# An antibody Fv against a DUF86 domain-containing protein from Thermoprotei

Target sequence: MIINSLIESLGEYTKRLEELTLDDWRALYAGVYLLQIQAQALIDIVVKGCSELGLKVEGYVEAGKKLMDVGIISKEEFEFYRRVVGFRNIAVHAYASIDLEIVRRIITEREFERVYYLALKIVNELKKRGIDP

Starting Fv: VH: EVQLQESGPSLVKPSQTLSLTCSVTGDSVASHSWSWIRKFPGNKLEYMGYISYDGSATYHPSLKSRISITRDTSKNQHYLQLSSVTTEDTATYYCANYNLYYWGEGTLVTVSA VL: DIVLTQSPATLSVTPGDSVSLSCRASQSIGYYLHWYQQKSHESPRLLIKYAFKSASGIPSRFSGSGSGTDFTLSINSVETEDFGMYFCQQDEKSLRTFGGGTKLEIK

A model of the two together, with the target as the first chain:
């Protein structure tokens, strides 16, 4: 229910990022916002996934580690998730420190796509374990 | 738009070092990660490794003792060196961006006495 | 290393036929499977990313499916320009691997 709503929203944010052309400063800041809410949607899926599995969650990074510990995500996927959490924290709490060249790289190298497909993998793994998203 | 172009010798003798250059236009080498791939006769593709945006490189374990991937950000280029080549290193060599969305044209390198 | 096994090694078809190409991974790779086309004397071209998402500018006759260990590339109504090599590639790990390829050739 909530996880399905989050994956649908994450899919929409990913589509908007795919359509984005970085031709002026407005597009770049739209990219920042889209990356921020995409990151938050993935984090919310991870945290909710932990809750549905009965795993105690005390932080965003710990939630990802617990999914790795139970075999839902790989070590490389967890390291990617940690970077997503790191970006989200800067975007939310220290936006003046955002490195716009990193934002430009994430968009031009299509790194944001992996956020969505990681989320899809997590949802599928939860379904395999009897969790109704 | 990112464009990549491989350059270097087309013929290398056994035991020598193969050295290739990838020239990048349309973006900065320093801001991205870059890959090297080769295709052997018989259409077998091998991912050789990549150089990360922070300058560190990661290599396929089978090549680790012989391979070096480096960059020169002032020239907007990155490089492949493969030492102690044999005829089994004859292949078409490609540079690409990290996620393999953009590939260079490739350059055939023949290792022959 | 994650081994990708493609089958068949060769498909001989007439233009207009519909075909399916298989890629099987030695372990689960989620959706991290991509398909490339390589024509003679050209560089690989990305066709399908993440198992099922068409790359920009790819004709709709190309589609992908699967997840985990079993993946399929489908070509509906093969055109003469489609003949060449097809490779699957995984990036679940940063050290990527490729399948051995399927050659699509004219009958």
């Amino acid at each position: 229910m909530i996880i399905n709503s989050l994956i649908e929203s994450l899919g929409e944010y990913t589509k908007r990022l795919e359509e984005l052309t970085l031709d002026d400063w407005r597009a770049l800041y739209a990219g920042v916002y889209l990356l921020q809410i995409q990151a938050q949607a993935l984090i919310d899926i991870v945290v909710k996934g932990c809750s549905e599995l009965g795993l105690k969650v005390e932080g965003y990074v710990e939630a990802g580690k617990k999914l790795m510990d139970v075999g839902i995500i790989s070590k490389e996927e967890f390291e990617f998730y940690r970077r997503v959490v790191g970006f989200r924290n800067i975007a939310v709490h220290a936006y003046a420190s955002i490195d716009l060249e990193i934002v430009r790289r994430i968009i031009t190298e299509r790194e944001f796509e992996r956020v969505y497909y990681l989320a899809l993998k997590i949802v599928n793994e939860l379904k395999k374990r009897g969790i109704d998203p | 738009e990112v464009q990549l172009q491989e350059s270097g010798p087309s013929l290398v003798k056994p035991s020598q070092t193969l050295s290739l250059t990838c020239s990048v236009t349309g973006d900065s080498v320093a801001s991205h990660s870059w890959s090297w791939i080769r295709k052997f006769p018989g259409n077998k593709l091998e991912y050789m490794g990549y150089i990360s945006y922070d300058g560190s490189a990661t290599y396929h374990p089978s090549l680790k003792s012989r391979i070096s991937i480096t960059r020169d950000t002032s020239k907007n280029q990155h490089y492949l060196q493969l030492s102690s080549v044999t005829t089994e290193d004859t292949a078409t060599y490609y540079c690409a961006n990290y996620n393999l969305y953009y590939w260079g044209e490739g350059t055939l390198v023949t290792v022959s006495a | 290393d994650i081994v990708l096994t493609q089958s068949p090694a060769t498909l001989s078809v007439t233009p207009g036929d519909s075909v399916s190409l298989s890629c099987r991974a030695s372990q689960s790779i989620g959706y991290y499977l991509h398909w490339y086309q390589q024509k003679s004397h050209e560089s690989p071209r990305l066709l399908i990313k993440y198992a099922f998402k068409s790359a920009s500018g790819i004709p709709s006759r190309f589609s992908g499916s699967g997840s985990g260990t079993d993946f399929t590339l489908s070509i509906n109504s093969v055109e003469t320009e489609d003949f060449g090599m097809y490779f699957c590639q995984q990036d679940e790990k940063s050290l990527r691997t490729f399948g051995g390829g399927t050659k699509l050739e004219i009958k």

The site is mostly helical and rich in charge. The heavy chain (HC) meets target residues R105, E109, R110 and E113. The light chain (LC) covers E113, R114, Y117 and L120 and reaches S74, E76 and E77. Antibody residues carry an HC or LC prefix and are numbered sequentially along each chain; unprefixed residues belong to the target.

All structures and binding effects described here, however plausible, are computed and have not been measured. Each round is compared with the incumbent, the best design up to that point.

## The central helix and its flanks

Round 1 introduces LC Y32R + K49H. LC Y32 lies against E77 and R114, and the framework residue LC K49 forms a salt bridge with E113. The pair is strongly disfavored by the calculation. No reliable binding pose emerges. Arginine may be repelled by R114, and histidine, shorter than lysine and mostly neutral, is a poor partner for E113; either could be responsible.

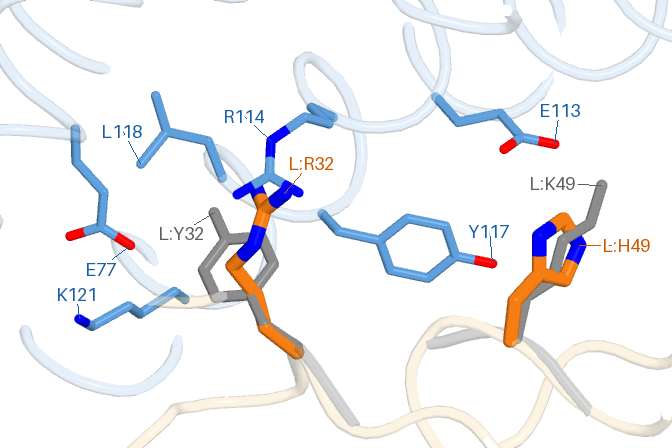
LC Y32R + K49H laid onto the earlier pose near E77, E113 and R114, with old side chains in gray, new ones in orange and target residues in blue. Here and below, any dashes link polar atoms that lie close in one sampled model; the text goes by what most predictions agree on, which may be fewer bonds.

Round 2 combines HC Y53D with LC Y50F + K93H. The original residues contact, respectively, R105, the E113/R114/Y117 patch and E76. The set is predicted to be harmless but no improvement, and the incumbent stays. All three positions keep their partners, and HC D53 adds a salt bridge to R105. The hydroxyl of LC Y50 appears dispensable.

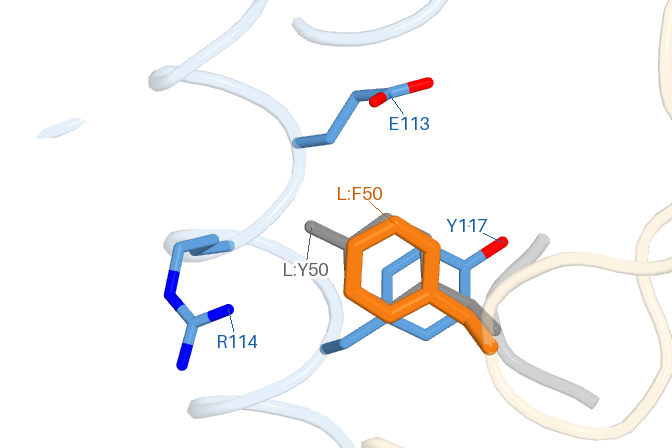
LC Y50F beside target E113, R114 and Y117.

Round 3 tests HC S31R + S33D with LC K93Q. HC S31 grazes R105, HC S33 has a backbone-mediated hydrogen bond with E109, and LC K93 rests on E76. The variant is predicted to bind better and becomes the incumbent. HC D33 forms a salt bridge with R105, while LC Y32 and LC E92 gain backbone-mediated hydrogen bonds with R114. These gains may outweigh the placement of HC R31 near the like-charged R104 and the looser hold of LC Q93 on E76.

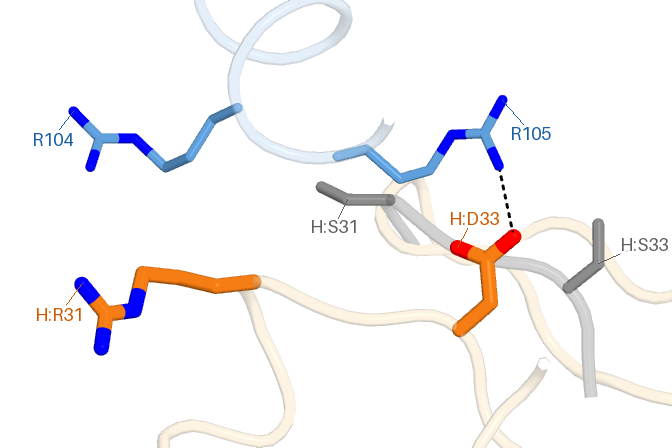
HC S33D + S31R with target R104 and R105.

Round 4 pairs HC Y98G with LC K49Y. HC Y98, in CDR-H3, packs against E109, and LC K49 bridges to E113 while lying near R110. The mutations are predicted to weaken binding sharply. The complex has no dependable pose. Tyrosine cannot supply the charge that pairs with E113, and glycine may leave CDR-H3 too flexible.

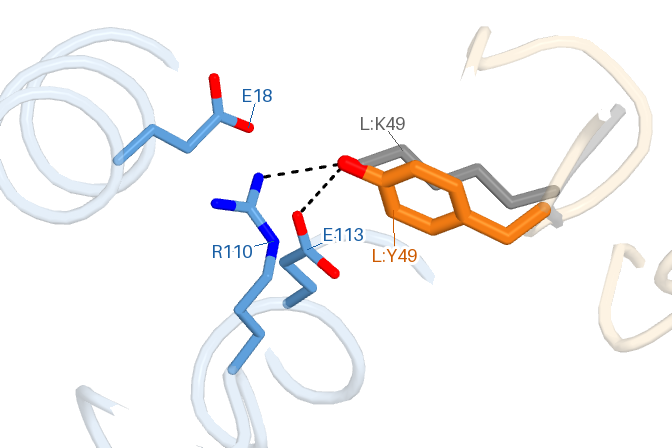
LC K49Y with target E18, R110 and E113.

Round 5 applies LC Y31R + Y50Q. LC Y31 spans Y117, L120 and K121 and hydrogen-bonds to N124; LC Y50 sits on E113 and Y117. This design is predicted to bind far worse. Again the pose is unresolved. Removing both rings probably strips the cover from the relatively nonpolar patch around Y117, and arginine would bring positive charge toward K121.

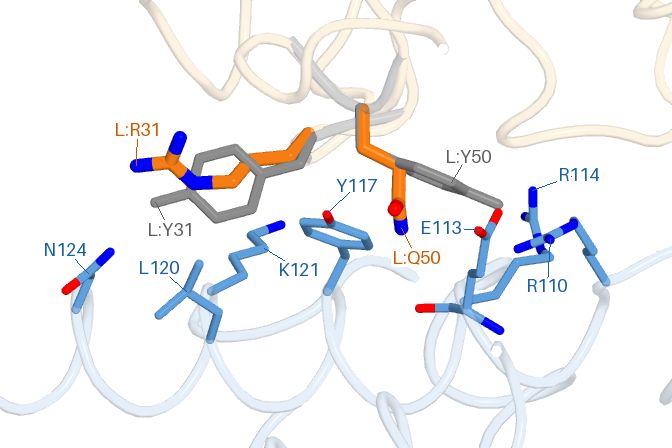
LC Y50Q + Y31R laid onto the earlier pose near target E113, Y117, L120, K121 and N124.

## The third CDRs and the acidic residues

Round 6 introduces HC Y98L with LC E92L. HC Y98 contacts E109. LC E92 hydrogen-bonds with S74 and, through backbone atoms, with E77 and R114, but its charge lies close to E76. The combination is strongly favored by the calculation and is carried forward.

LC L92 packs against E76 and E77, plausibly relieving repulsion at the price of the hydrogen bonds. HC L98 makes no lasting target contact, but HC N99 now engages the E109 side chain and HC Y53 hydrogen-bonds to R105. The HC D33 salt bridge disappears, as do the contacts of HC H32 with T108 and HC Y101 with R110. With so much rearrangement, neither leucine can take sole credit.

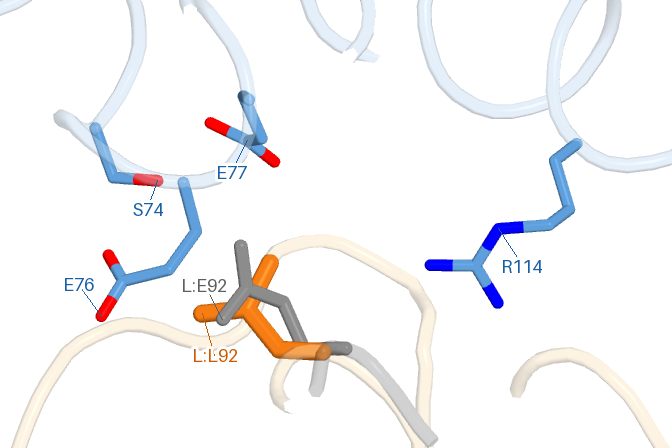
LC E92L among target S74, E76, E77 and R114.

Round 7 tests HC N99R with LC Y32F. HC N99 hydrogen-bonds to E109, while LC Y32 contacts E77 and R114 and bonds to the R114 backbone. Predicted binding is essentially unchanged, and neither mutation is kept. HC R99 still touches E109 but approaches the like-charged R114. LC F32 retains only the packing on R114, suggesting that the ring matters more than its hydroxyl.

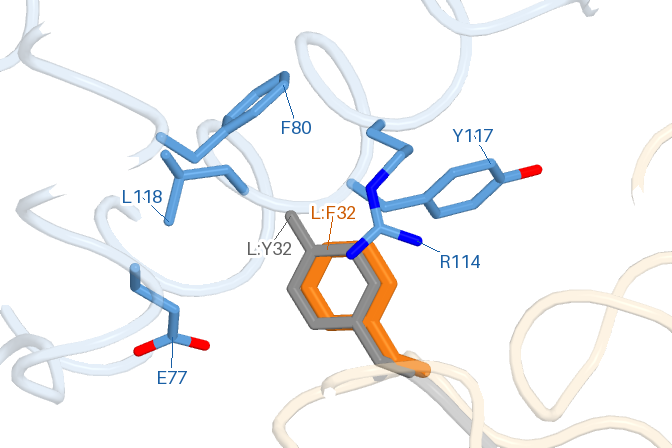
LC Y32F with target E77, F80, R114, Y117 and L118.

Round 8 combines HC N99T with LC L92E, altering a hydrogen-bond partner of E109 and the leucine against E76 and E77. The pair is predicted to be very harmful. HC T99 keeps the hydrogen bond but loses its packing. LC E92 recovers its bond to S74, yet sits close to both glutamates, and LC Q93 loses a hydrogen bond to E76. Together with round 6, this points to charge repulsion, although the threonine may contribute.

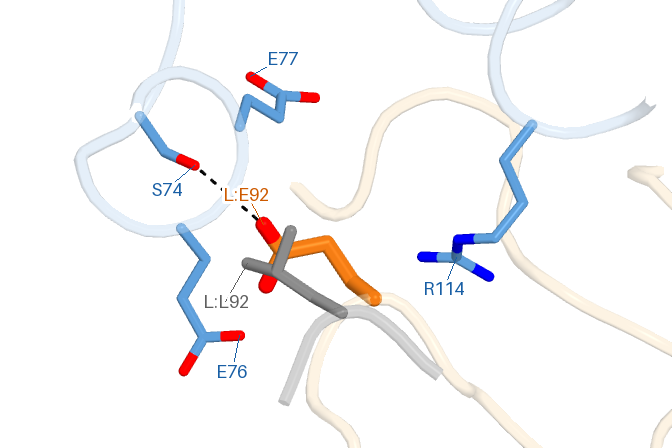
LC L92E with target S74, E76, E77 and R114.

## The light-chain loops and CDR-H3

Round 9 makes LC I29N + Y31M. LC I29 has no persistent target contact, whereas LC Y31 reaches from Y117 to N124. The variant is predicted to bind worse. LC M31 still meets L120 and K121 but loses Y117 and the N124 hydrogen bond, so a flexible hydrophobic chain seems an incomplete substitute for tyrosine. LC N29 stays off the target, though its polarity could unsettle CDR-L1.

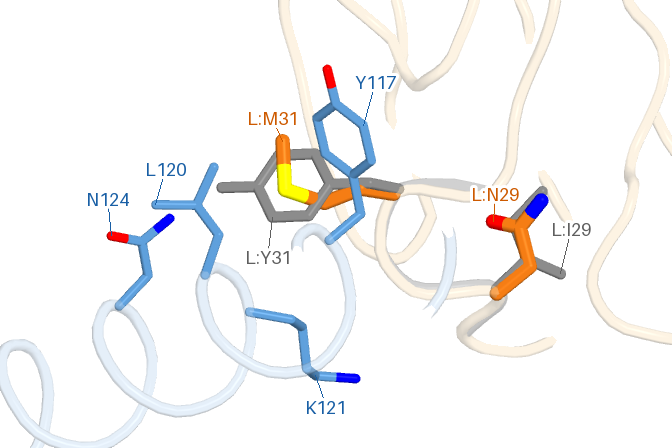
LC Y31M + I29N with target Y117, L120, K121 and N124.

Round 10 pairs HC L100I with LC D91N. HC L100 lies on E109 and R110, and LC D91 holds R114 through a salt bridge and a backbone-mediated hydrogen bond. The calculation is indifferent, so the incumbent stands. HC I100 loses R110, and LC N91 keeps only the hydrogen bond. LC L92 gains a backbone bond to R114, which may compensate, while HC D33 ends up near the like-charged E109. The salt bridge to R114 appears replaceable in this setting.

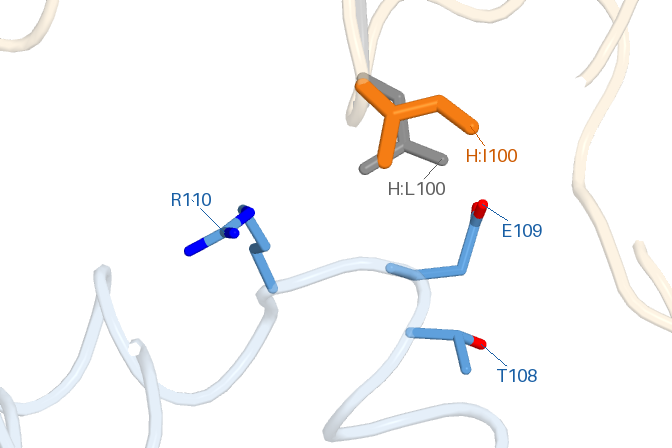
HC L100I with target T108, E109 and R110.

Round 11 introduces LC I29V + A55V, in CDR-L1 and CDR-L2, where neither residue is in steady contact with the target. The pair is predicted to strengthen binding and joins the incumbent. Both valines also stay clear of the target, so contacts do not explain the gain. Better support of the binding loops is one possibility.

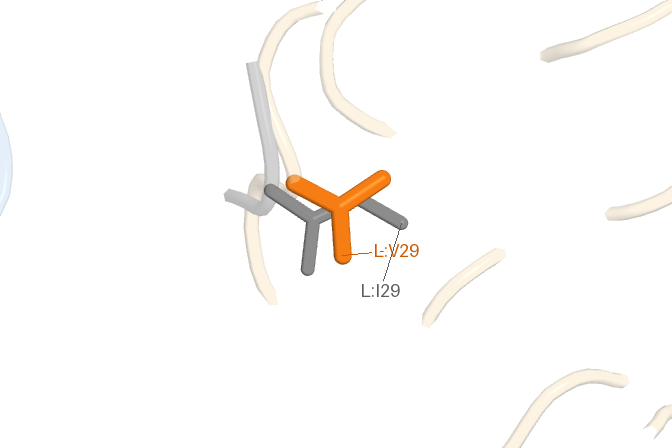
LC I29V, with no target residue near enough to be drawn.

Round 12 applies LC Y50F + Q93K. LC Y50 contacts E113 and Y117, and LC Q93 packs against and hydrogen-bonds to E76. The predicted effect is neutral, and the mutations are dropped. Phenylalanine preserves the packing, consistent with round 2. Lysine exchanges the hydrogen bond for a salt bridge, which may be worth little if it is exposed to solvent.

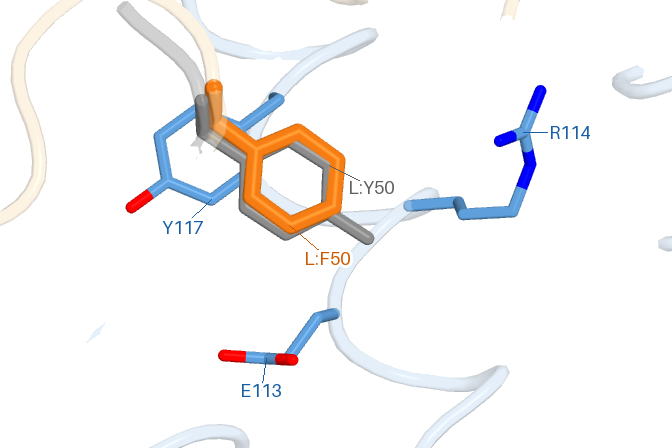
LC Y50F against target E113, R114 and Y117.

Round 13 changes CDR-H3 with HC N97H + N99Y + L100K. Both asparagines hydrogen-bond to E109, and the leucine covers E109 and R110. The set is disfavored by the calculation. HC H97 only brushes E109, HC Y99 contacts E111 instead, and HC K100 touches E109 and bonds to the T108 backbone. A new salt bridge between HC R31 and E101 apparently fails to offset the loss of both asparagine bonds and of the LC Y32 contact with E77.

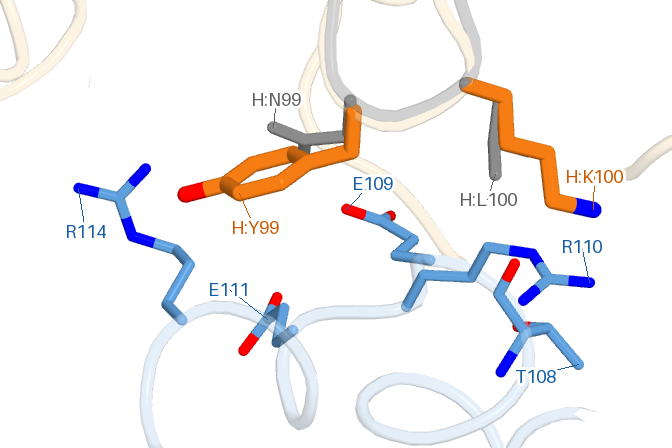
HC L100K + N99Y with target T108, E109, R110, E111 and R114.

Round 14 tests LC Y32S + L92F, at the tyrosine on E77 and R114 and the leucine on E76 and E77. The result is predicted to bind much worse. LC F92 keeps the leucine's partners, but LC S32 scarcely reaches R114. LC Q93 also loses its packing on E76, and LC R96 comes near the like-charged R114. Given round 7, loss of the ring at LC 32 is the likelier cause, though the bulkier LC F92 may share the blame.

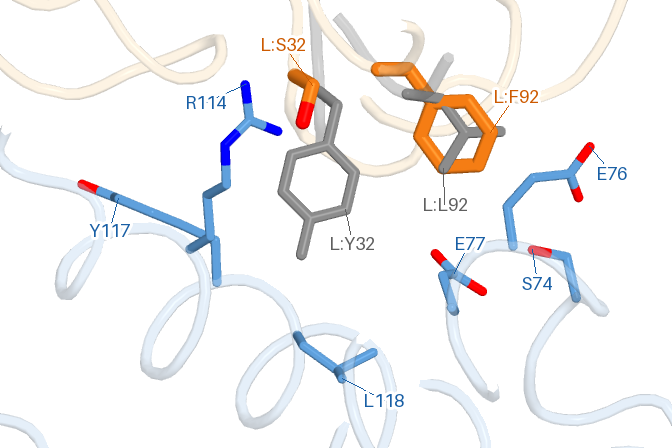
LC L92F + Y32S with target S74, E76, E77, R114, Y117 and L118.

Round 15 combines HC Y53H with LC F52I. HC Y53 lies against R105, and LC F52 against Y117 and L120. The pair is predicted to be harmless, without displacing the incumbent. HC H53 keeps its packing and adds a hydrogen bond to R105, while LC I52 retains Y117 but loses L120. The effects may be small or may cancel.

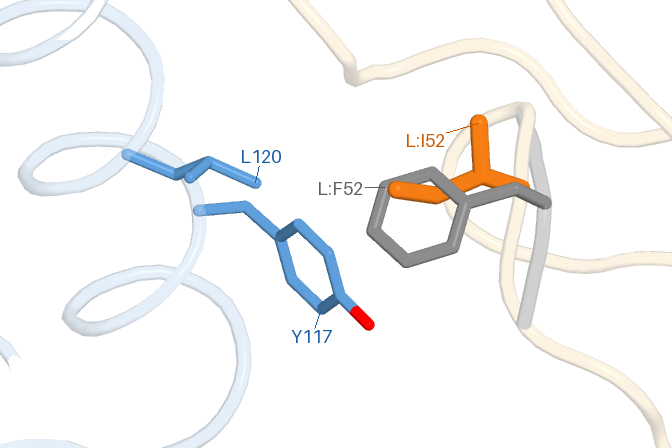
LC F52I with target Y117 and L120.

## The complete interface

The best design is that of round 11, carrying HC S31R + S33D + Y98L and LC I29V + A55V + E92L + K93Q. It is predicted to bind far better than the starting Fv, with a confidently modelled interface.

Final Fv: VH: EVQLQESGPSLVKPSQTLSLTCSVTGDSVARHDWSWIRKFPGNKLEYMGYISYDGSATYHPSLKSRISITRDTSKNQHYLQLSSVTTEDTATYYCANLNLYYWGEGTLVTVSA VL: DIVLTQSPATLSVTPGDSVSLSCRASQSVGYYLHWYQQKSHESPRLLIKYAFKSVSGIPSRFSGSGSGTDFTLSINSVETEDFGMYFCQQDLQSLRTFGGGTKLEIK

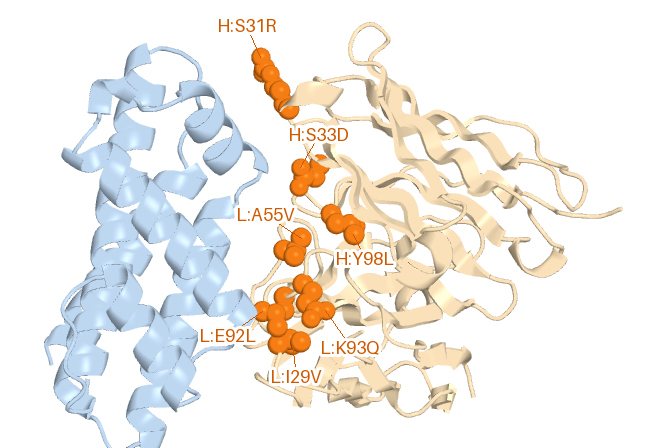
The final complex, with the target in pale blue, the Fv in pale orange and side chains that differ from the start as orange spheres.

Because mutations were tested in groups, the preferences at individual positions are inferences. The predictions favor aromatic cover of the helix from E113 to N124: tyrosine at LC 31, and tyrosine or phenylalanine at LC 32 and LC 50. They favor lysine at LC 49 opposite E113, leucine at LC 92 against E76 and E77, and hydrogen bonds to E109 from asparagines at HC 97 and HC 99, although HC 99 also tolerates arginine alongside LC F32. The best design adds leucine at HC 98 and valines at LC 29 and LC 55, all without steady target contact.

There is more latitude at HC 53, HC 100, LC 52, LC 91 and LC 93, and an extra salt bridge does not reliably improve predicted binding. The calculations argue against an acid at LC 92, replacing LC K49, giving up the rings at LC 31, LC 32 or LC 50, and removing both asparagine bonds to E109 at once.